Mutations in a nanobody against a helix-turn-helix protein

The target was a helix-turn-helix domain-containing protein from Enterobacteriaceae: MDWIESDLSRRMTSAEVGQRAGYTRWHLQRLFKQVTGYTLVGYIRGRRMTVASELLRNSSLSIFDIHIQVGYDYGATFCYAFKQYFGMSASAFRNSNSDFSSKLIPPLR

The starting nanobody, numbered sequentially along its chain, was: QVQLVESGGGSVQAGGSLRLSCAASGVTSGILIMGWFRQAPGKQREFVAAIVVSLGGTYYADSVKGRFTITRDNAKNTMYLQMDSLKPEDTAVYYCNALRISRTFRLEDYWGQGTQVTVSS

Predicted starting complex, target first:
């Protein structure tokens, strides 16, 4: 599944994206990576996972509520992405004391 | 939720200069990148320049590199495009663009209404 380009493409056909070719995301994505060291998709995914991990440990919000707050349309997609990112389920993460601080991405300042 | 208002467009002779402004208002937290695009009649909208808001890194289309300078005033949430050594082929409607990440980490794309730049020989 395409990451952010897929999200934008889901709003527009390939022809509509072509009409915006003079504005194309390619230049912006290249600039973002050169300046920040993250791909745009990697930054967004990392921020979503970081905030989700904080909510799991620092709140009583359900996993259902958390996936909505971090911008996933479907709980299953969130659960899969969370497990891929941290190596354990969101439920297991909430109930563990494991330190994953090296995987966390702070907001850009 | 973000409104972008361009200003500073107008007519100038070739070799002249103009300075465009883009003021951002509304919910401006989370803007990652701001940029300028332009569209001449009958042509596709094309990239001109962009700036990463937090870090200030800049990027220019080859056609404007060395002639145009993008800057941003963080206190005023305003982006500028200084256009020097203008050529007739720079004639276009110039659009301000902002790429924002929402509080739920969704990507949002905002456009201004555009400002006309006309460069006569």

All structures and binding changes were computed predictions, and none was measured.

Glycine in place of the binder's Leu55 was predicted to leave binding about as tight as before, and was not kept. This CDR2 leucine had rested on the target's Val35 and Thr36, whereas glycine only grazed the target's Arg109. The lost packing apparently contributed little.

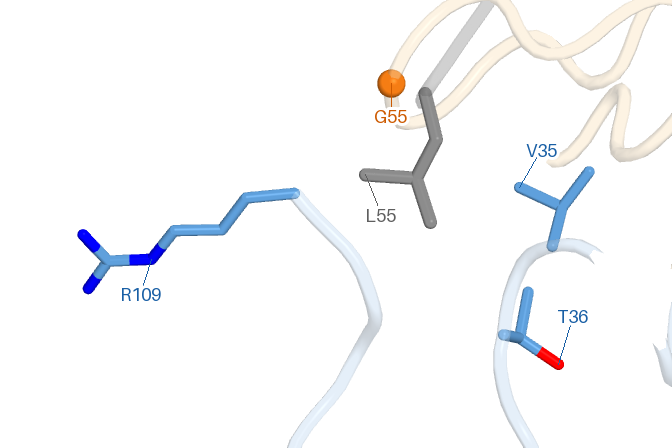
Glycine (orange) in place of Leu55 (gray), with target residues Val35, Thr36 and Arg109 (blue). Here and below, any dashes link polar atoms that lie close in one sampled model; the text counts only contacts that most of the models share.

The mutant with threonine in place of Leu99 and phenylalanine in place of Ile101, both in CDR3, matched the starting design in predicted binding and was set aside. Threonine gave up the packing on the target's Arg25, while the new ring reached beyond target Ile44 to Tyr43 and Arg47. The binder's Tyr59 and Thr104 also lost hydrogen bonds, so gains and losses may have cancelled.

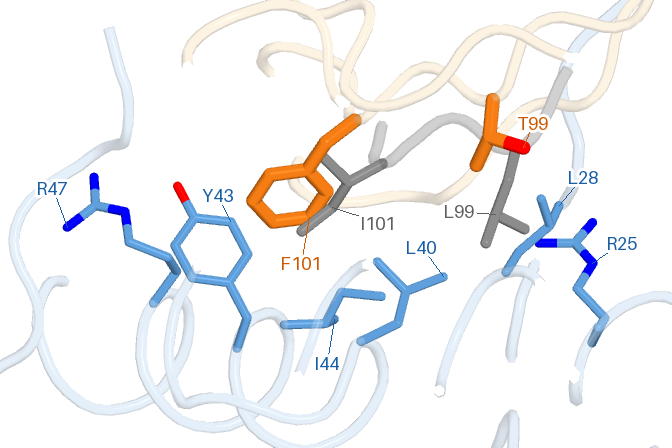
Threonine in place of Leu99 and phenylalanine in place of Ile101, with target Arg25, Tyr43, Ile44 and Arg47.

Isoleucine in place of Leu32 in CDR1, with arginine in place of Phe105 in CDR3, made a mutant to drop, with far worse predicted binding. Isoleucine preserved the contact with the target's Phe32. Arginine held on to the target's Arg48 but lost Val51 and Val70, and brought a positive charge close to target Arg47. That made arginine the likelier culprit, although neither mutation was tried alone.

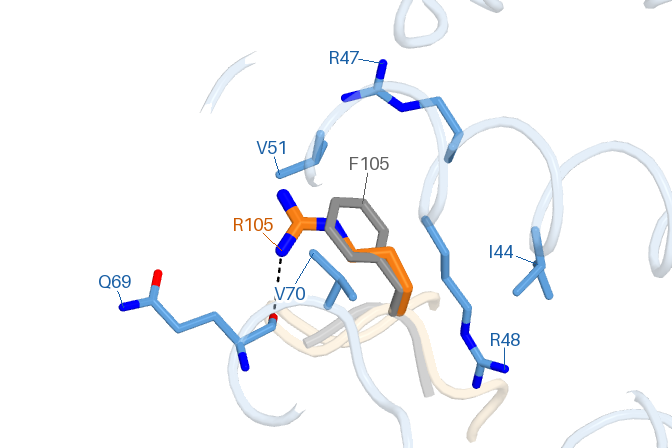
Arginine in place of Phe105, with target Arg47, Arg48, Val51 and Val70.

With leucine in place of Ile101, predicted binding went up, and this became the best design so far. Leucine kept the contact with the target's Ile44 and added its helical neighbour Tyr43. Moving the branch point one carbon outward probably fitted the same hydrophobic bulk better to the helix. Phenylalanine had also reached that tyrosine without a gain, but it was larger and came with a second mutation.

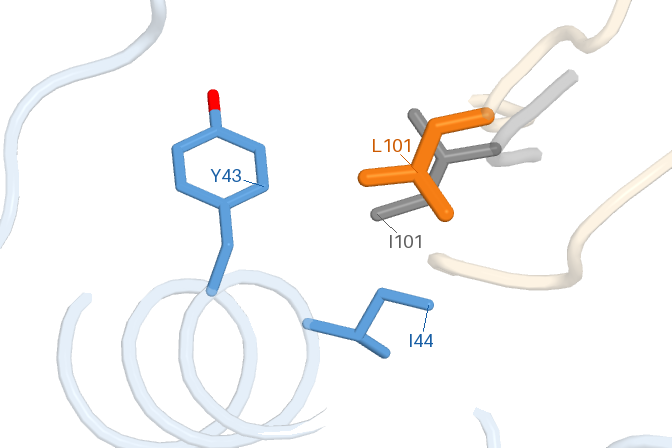
Leucine in place of Ile101, with target Tyr43 and Ile44.

The computed effect of glycine in place of Ser54, in CDR2, together with tyrosine in place of Phe105 was neutral, and neither was carried forward. Tyrosine reproduced the phenylalanine's contacts with the target's Arg47, Arg48, Val51 and Val70, suggesting room for a hydroxyl. Glycine gave up most of the serine's contact with target Leu108 and Arg109 at no evident cost.

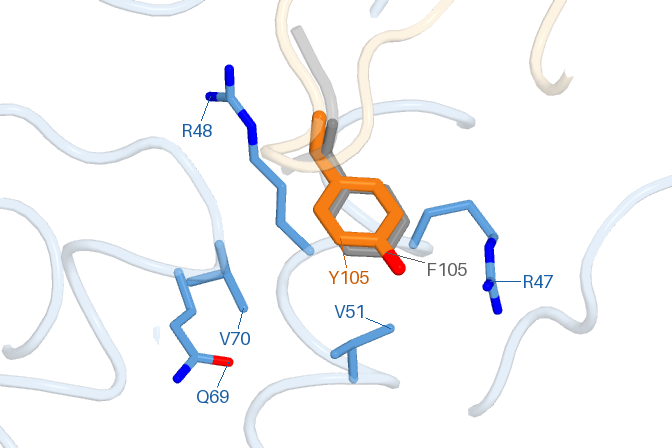
Tyrosine in place of Phe105, with target Arg47, Arg48, Val51 and Val70.

Lysine in place of Arg106, in CDR3, left modelled binding about the same, so arginine stayed. Both formed a salt bridge with the target's Asp73. Lysine avoided the close approach to the target's like-charged Arg11, but either positive side chain seemed to serve.

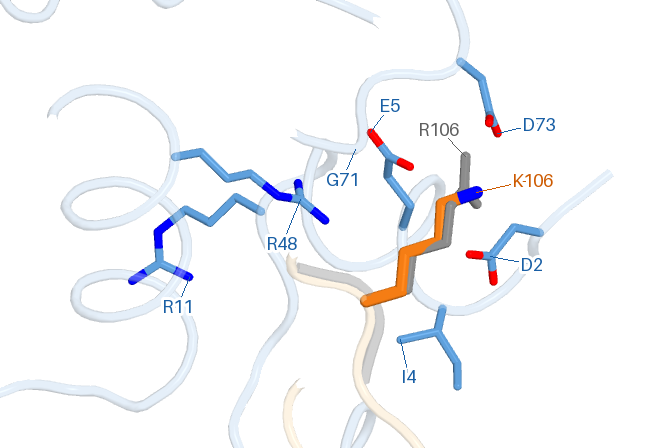
Lysine in place of Arg106, with target Asp2, Arg11, Gly71 and Asp73.

The binder with tyrosine in place of Leu107 was predicted to underperform the best design so far and was discarded. This CDR3 leucine had sat among the target's Trp3, Ile4, Leu40 and Ile44. Tyrosine lost that packing and instead hydrogen-bonded to target Arg25. Presumably the longer, polar-tipped ring did not fit the hydrophobic patch, and the new bond was poor compensation.

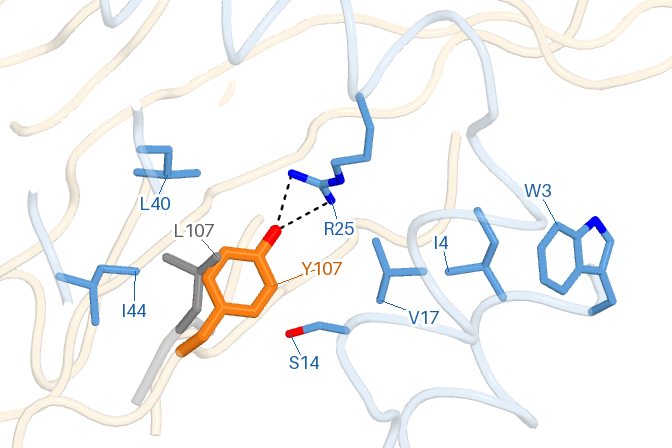
Tyrosine in place of Leu107, with target Trp3, Ile4, Arg25, Leu40 and Ile44.

The mutant with glutamate in place of Asn97 brought neither gain nor loss in predicted binding and was not kept. Both side chains, at the start of CDR3, only brushed the target's Leu28, and the added charge found no partner.

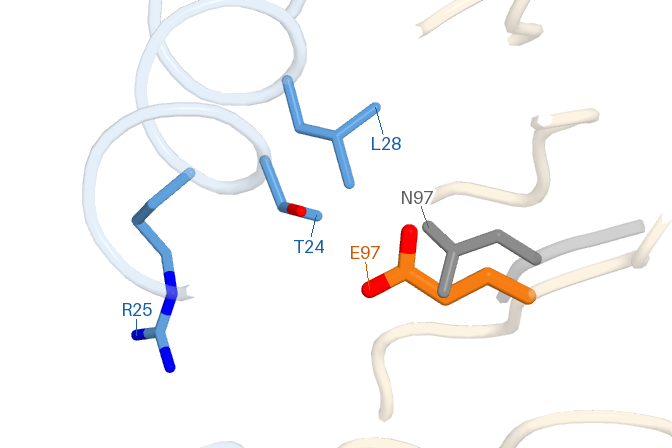
Glutamate in place of Asn97, with target Thr24, Arg25 and Leu28.

With leucine in place of Arg103 and aspartate in place of Phe105, both in CDR3, predicted binding fell steeply, and the pair was rejected. The binder could not be placed reliably on the target, so there were no new contacts to read. Its Arg103 had only skimmed target Gln69, whereas its Phe105 had packed extensively. A carboxylate facing the target's Val51 and Val70 was therefore a plausible cause, though an unproven one.

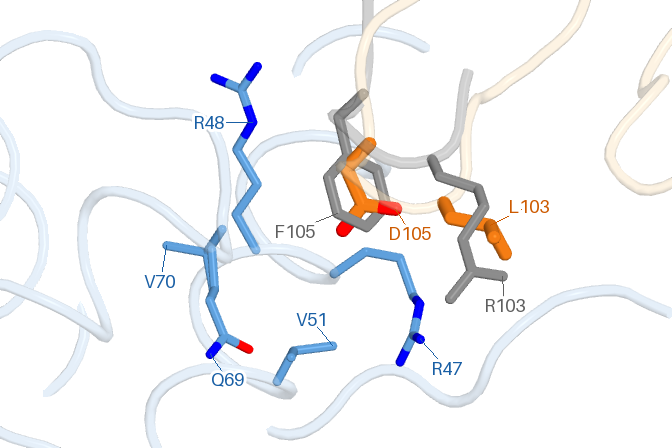
Leucine in place of Arg103 and aspartate in place of Phe105, with target Arg48, Val51, Gln69 and Val70.

The modelled effect of valine in place of Ile33, in CDR1, was neutral, and isoleucine remained. Although a carbon smaller, valine still lay against the target's Leu28 and Phe32. Several other contacts rearranged, and the binder's Asp109 lost its salt bridge to target Arg25, with no net consequence.

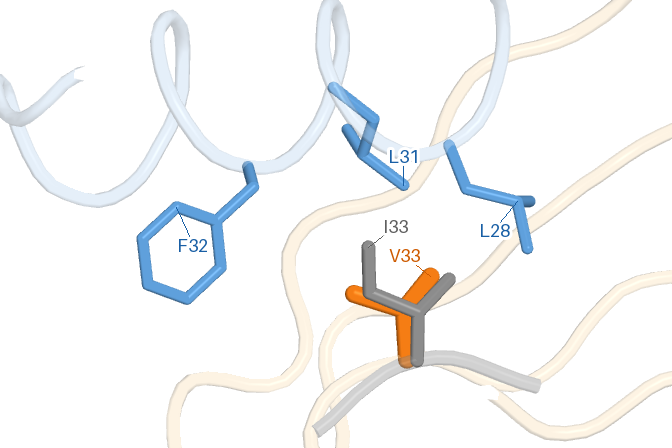
Valine in place of Ile33, with target Leu28, Leu31 and Phe32.

Serine in place of Asp109 was predicted to leave the binder holding just as tightly, and was not adopted. Serine made no lasting contact from this CDR3 position, so the salt bridge to the target's Arg25 was gone. Such pairs often yield little when water can solvate both charges, which may have applied here.

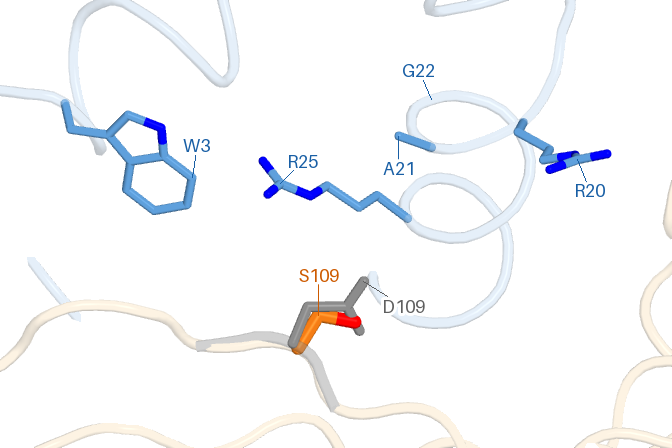
Serine in place of Asp109, with target Arg20, Ala21 and Arg25.

The binder with leucine in place of Tyr59 was predicted to outbind the best design so far and replaced it, retaining Leu101. The CDR2 tyrosine had lain against the target's His27 and Leu31. Leucine kept only the latter contact, and the binder's Leu55 lost touch with target Thr36. A compact aliphatic side chain may have suited this helix better, but the contacts alone did not explain the gain.

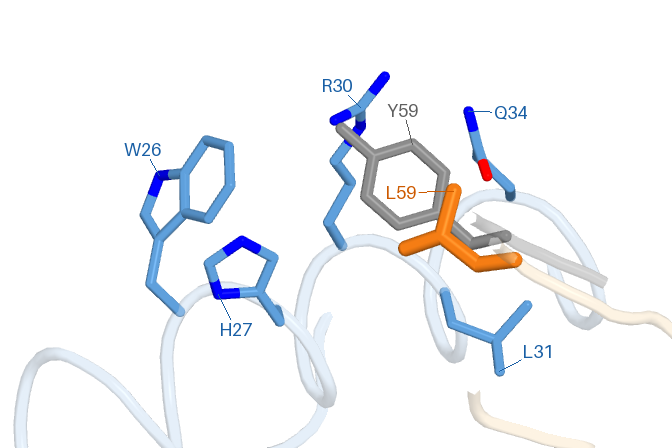
Leucine in place of Tyr59, with target His27, Arg30 and Leu31.

The mutant with tyrosine in place of Ile33 was dropped for weaker predicted binding. Tyrosine still met the target's Leu28 but lost its Phe32, which isoleucine and valine had both reached. The site seemed to suit a small branched side chain better than a long aromatic one.

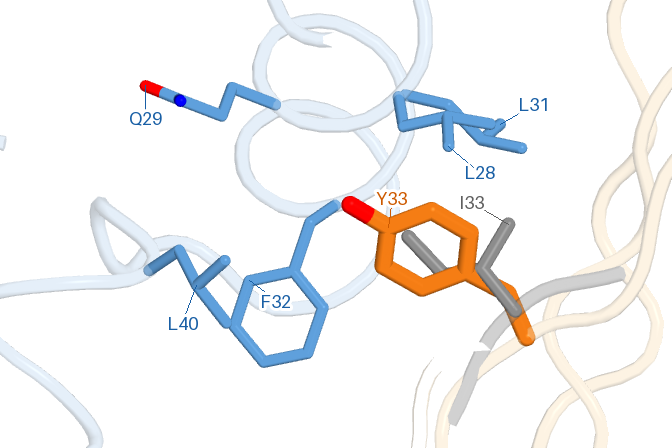
Tyrosine in place of Ile33, with target Leu28, Leu31 and Phe32.

With alanine in place of Ser54 and leucine in place of Phe105, computed binding rose, and both joined the best design so far. Alanine settled against the target's Leu108, which serine had by then only grazed. Leucine gave up target Arg47 but kept the packing on Arg48, Val51 and Val70 and the backbone hydrogen bond to Arg48. An aromatic ring was evidently dispensable, although the gain could not be assigned to either mutation.

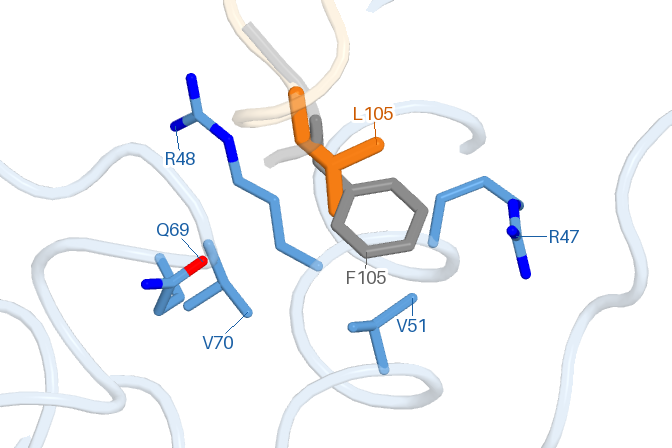
Leucine in place of Phe105, with target Arg47, Arg48, Val51 and Val70.

The predicted effect of serine in place of Leu32 was strongly negative, so leucine stayed. It had packed against the target's Phe32, whereas serine found no stable contact. The binder shifted on the target, and its Ala54 came away from target Leu108. This suggested that the hydrophobic contact in CDR1 helped to seat the whole nanobody.

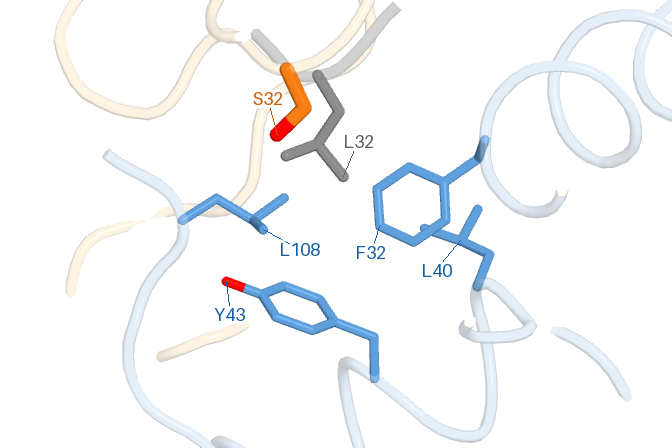
Serine in place of Leu32, with target Phe32, Tyr43 and Leu108.

Serine in place of Leu105 left the binder holding far less tightly in the prediction and was rejected. The backbone hydrogen bond to the target's Arg48 survived, but contact with target Val51 and Val70 vanished and the binder moved. New packing by its Leu55 and Leu101 did not make up the loss, which pointed to covering the two valines as this side chain's main contribution.

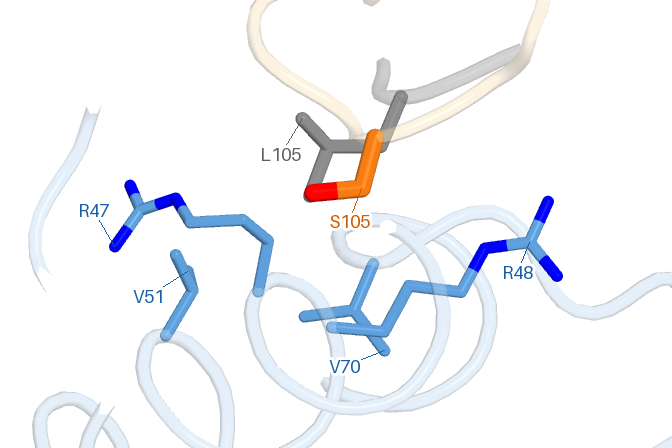
Serine in place of Leu105, with target Arg48, Val51 and Val70.

The binder with glutamine in place of Leu105 fell short of the best design so far in modelled binding and was not kept. Glutamine retained the target's Arg48 and Val70 but missed Val51. Its longer chain probably replaced some of the leucine's packing, consistent with a plain loss where serine had caused a large one.

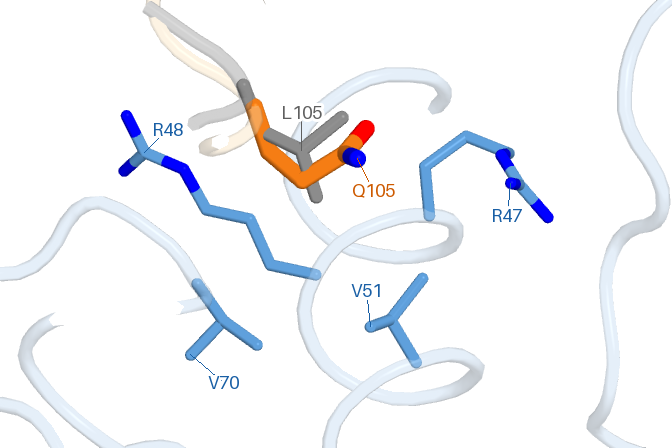
Glutamine in place of Leu105, with target Arg48, Val51 and Val70.

The mutant with glutamine in place of Asp109 showed no real predicted gain or loss, and aspartate remained. By this stage the aspartate lay against the target's Val17, without its earlier salt bridge. Glutamine only skimmed target Thr24, Arg25 and Leu28. As with serine, little seemed to depend on this position.

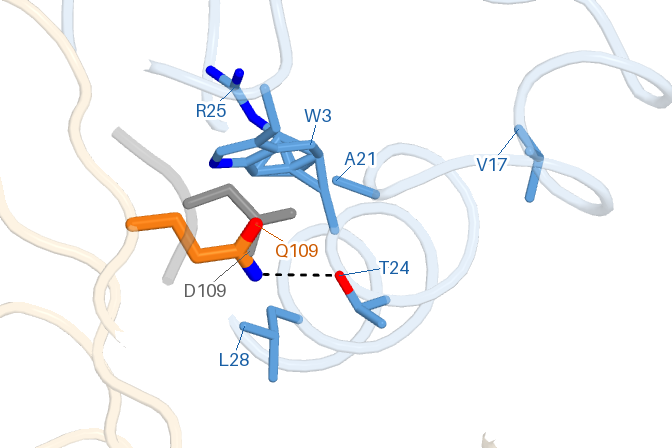
Glutamine in place of Asp109, with target Val17, Thr24, Arg25 and Leu28.

The best design overall carried alanine in place of Ser54 and leucine in place of each of Tyr59, Ile101 and Phe105. It was predicted to bind far better than the starting nanobody, through a confidently modelled interface. Its sequence was: QVQLVESGGGSVQAGGSLRLSCAASGVTSGILIMGWFRQAPGKQREFVAAIVVALGGTLYADSVKGRFTITRDNAKNTMYLQMDSLKPEDTAVYYCNALRLSRTLRLEDYWGQGTQVTVSS

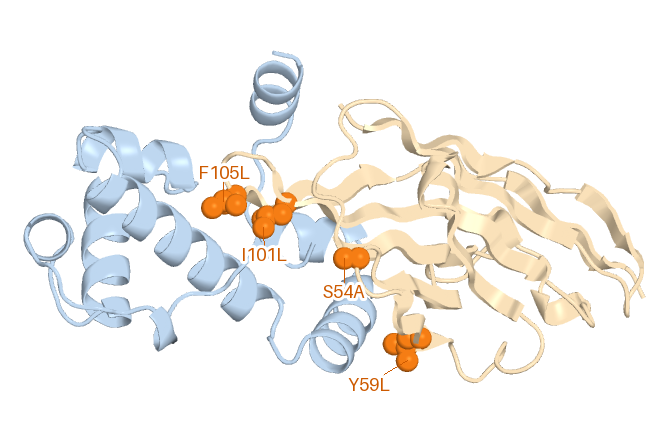
The final complex, with the target pale blue, the binder pale orange and the mutated side chains as orange spheres.

Taken together, the predictions favored medium-sized aliphatic side chains against the target's hydrophobic surfaces. Binder position 105 needed a largely nonpolar group covering target Val51 and Val70: leucine, phenylalanine and tyrosine all reached them, while serine, glutamine and both double mutants with a charge there fared worse. The binder's Leu32 on target Phe32, and its Leu107 on the patch around target Ile44, also appeared to carry the interface. Position 33 accepted isoleucine or valine against target Leu28 and Phe32, and leucine was favored at 101, beside target Ile44, and at 59, beside target Leu31. Alanine at 54 was favored only as part of a pair.

Changes of charge at binder positions 97 and 109 made little predicted difference, and either arginine or lysine at 106 paired with target Asp73. What the predictions argued against was tyrosine at 33 or 107, a small polar residue at 32, and any side chain at 105 that left the target's valines uncovered.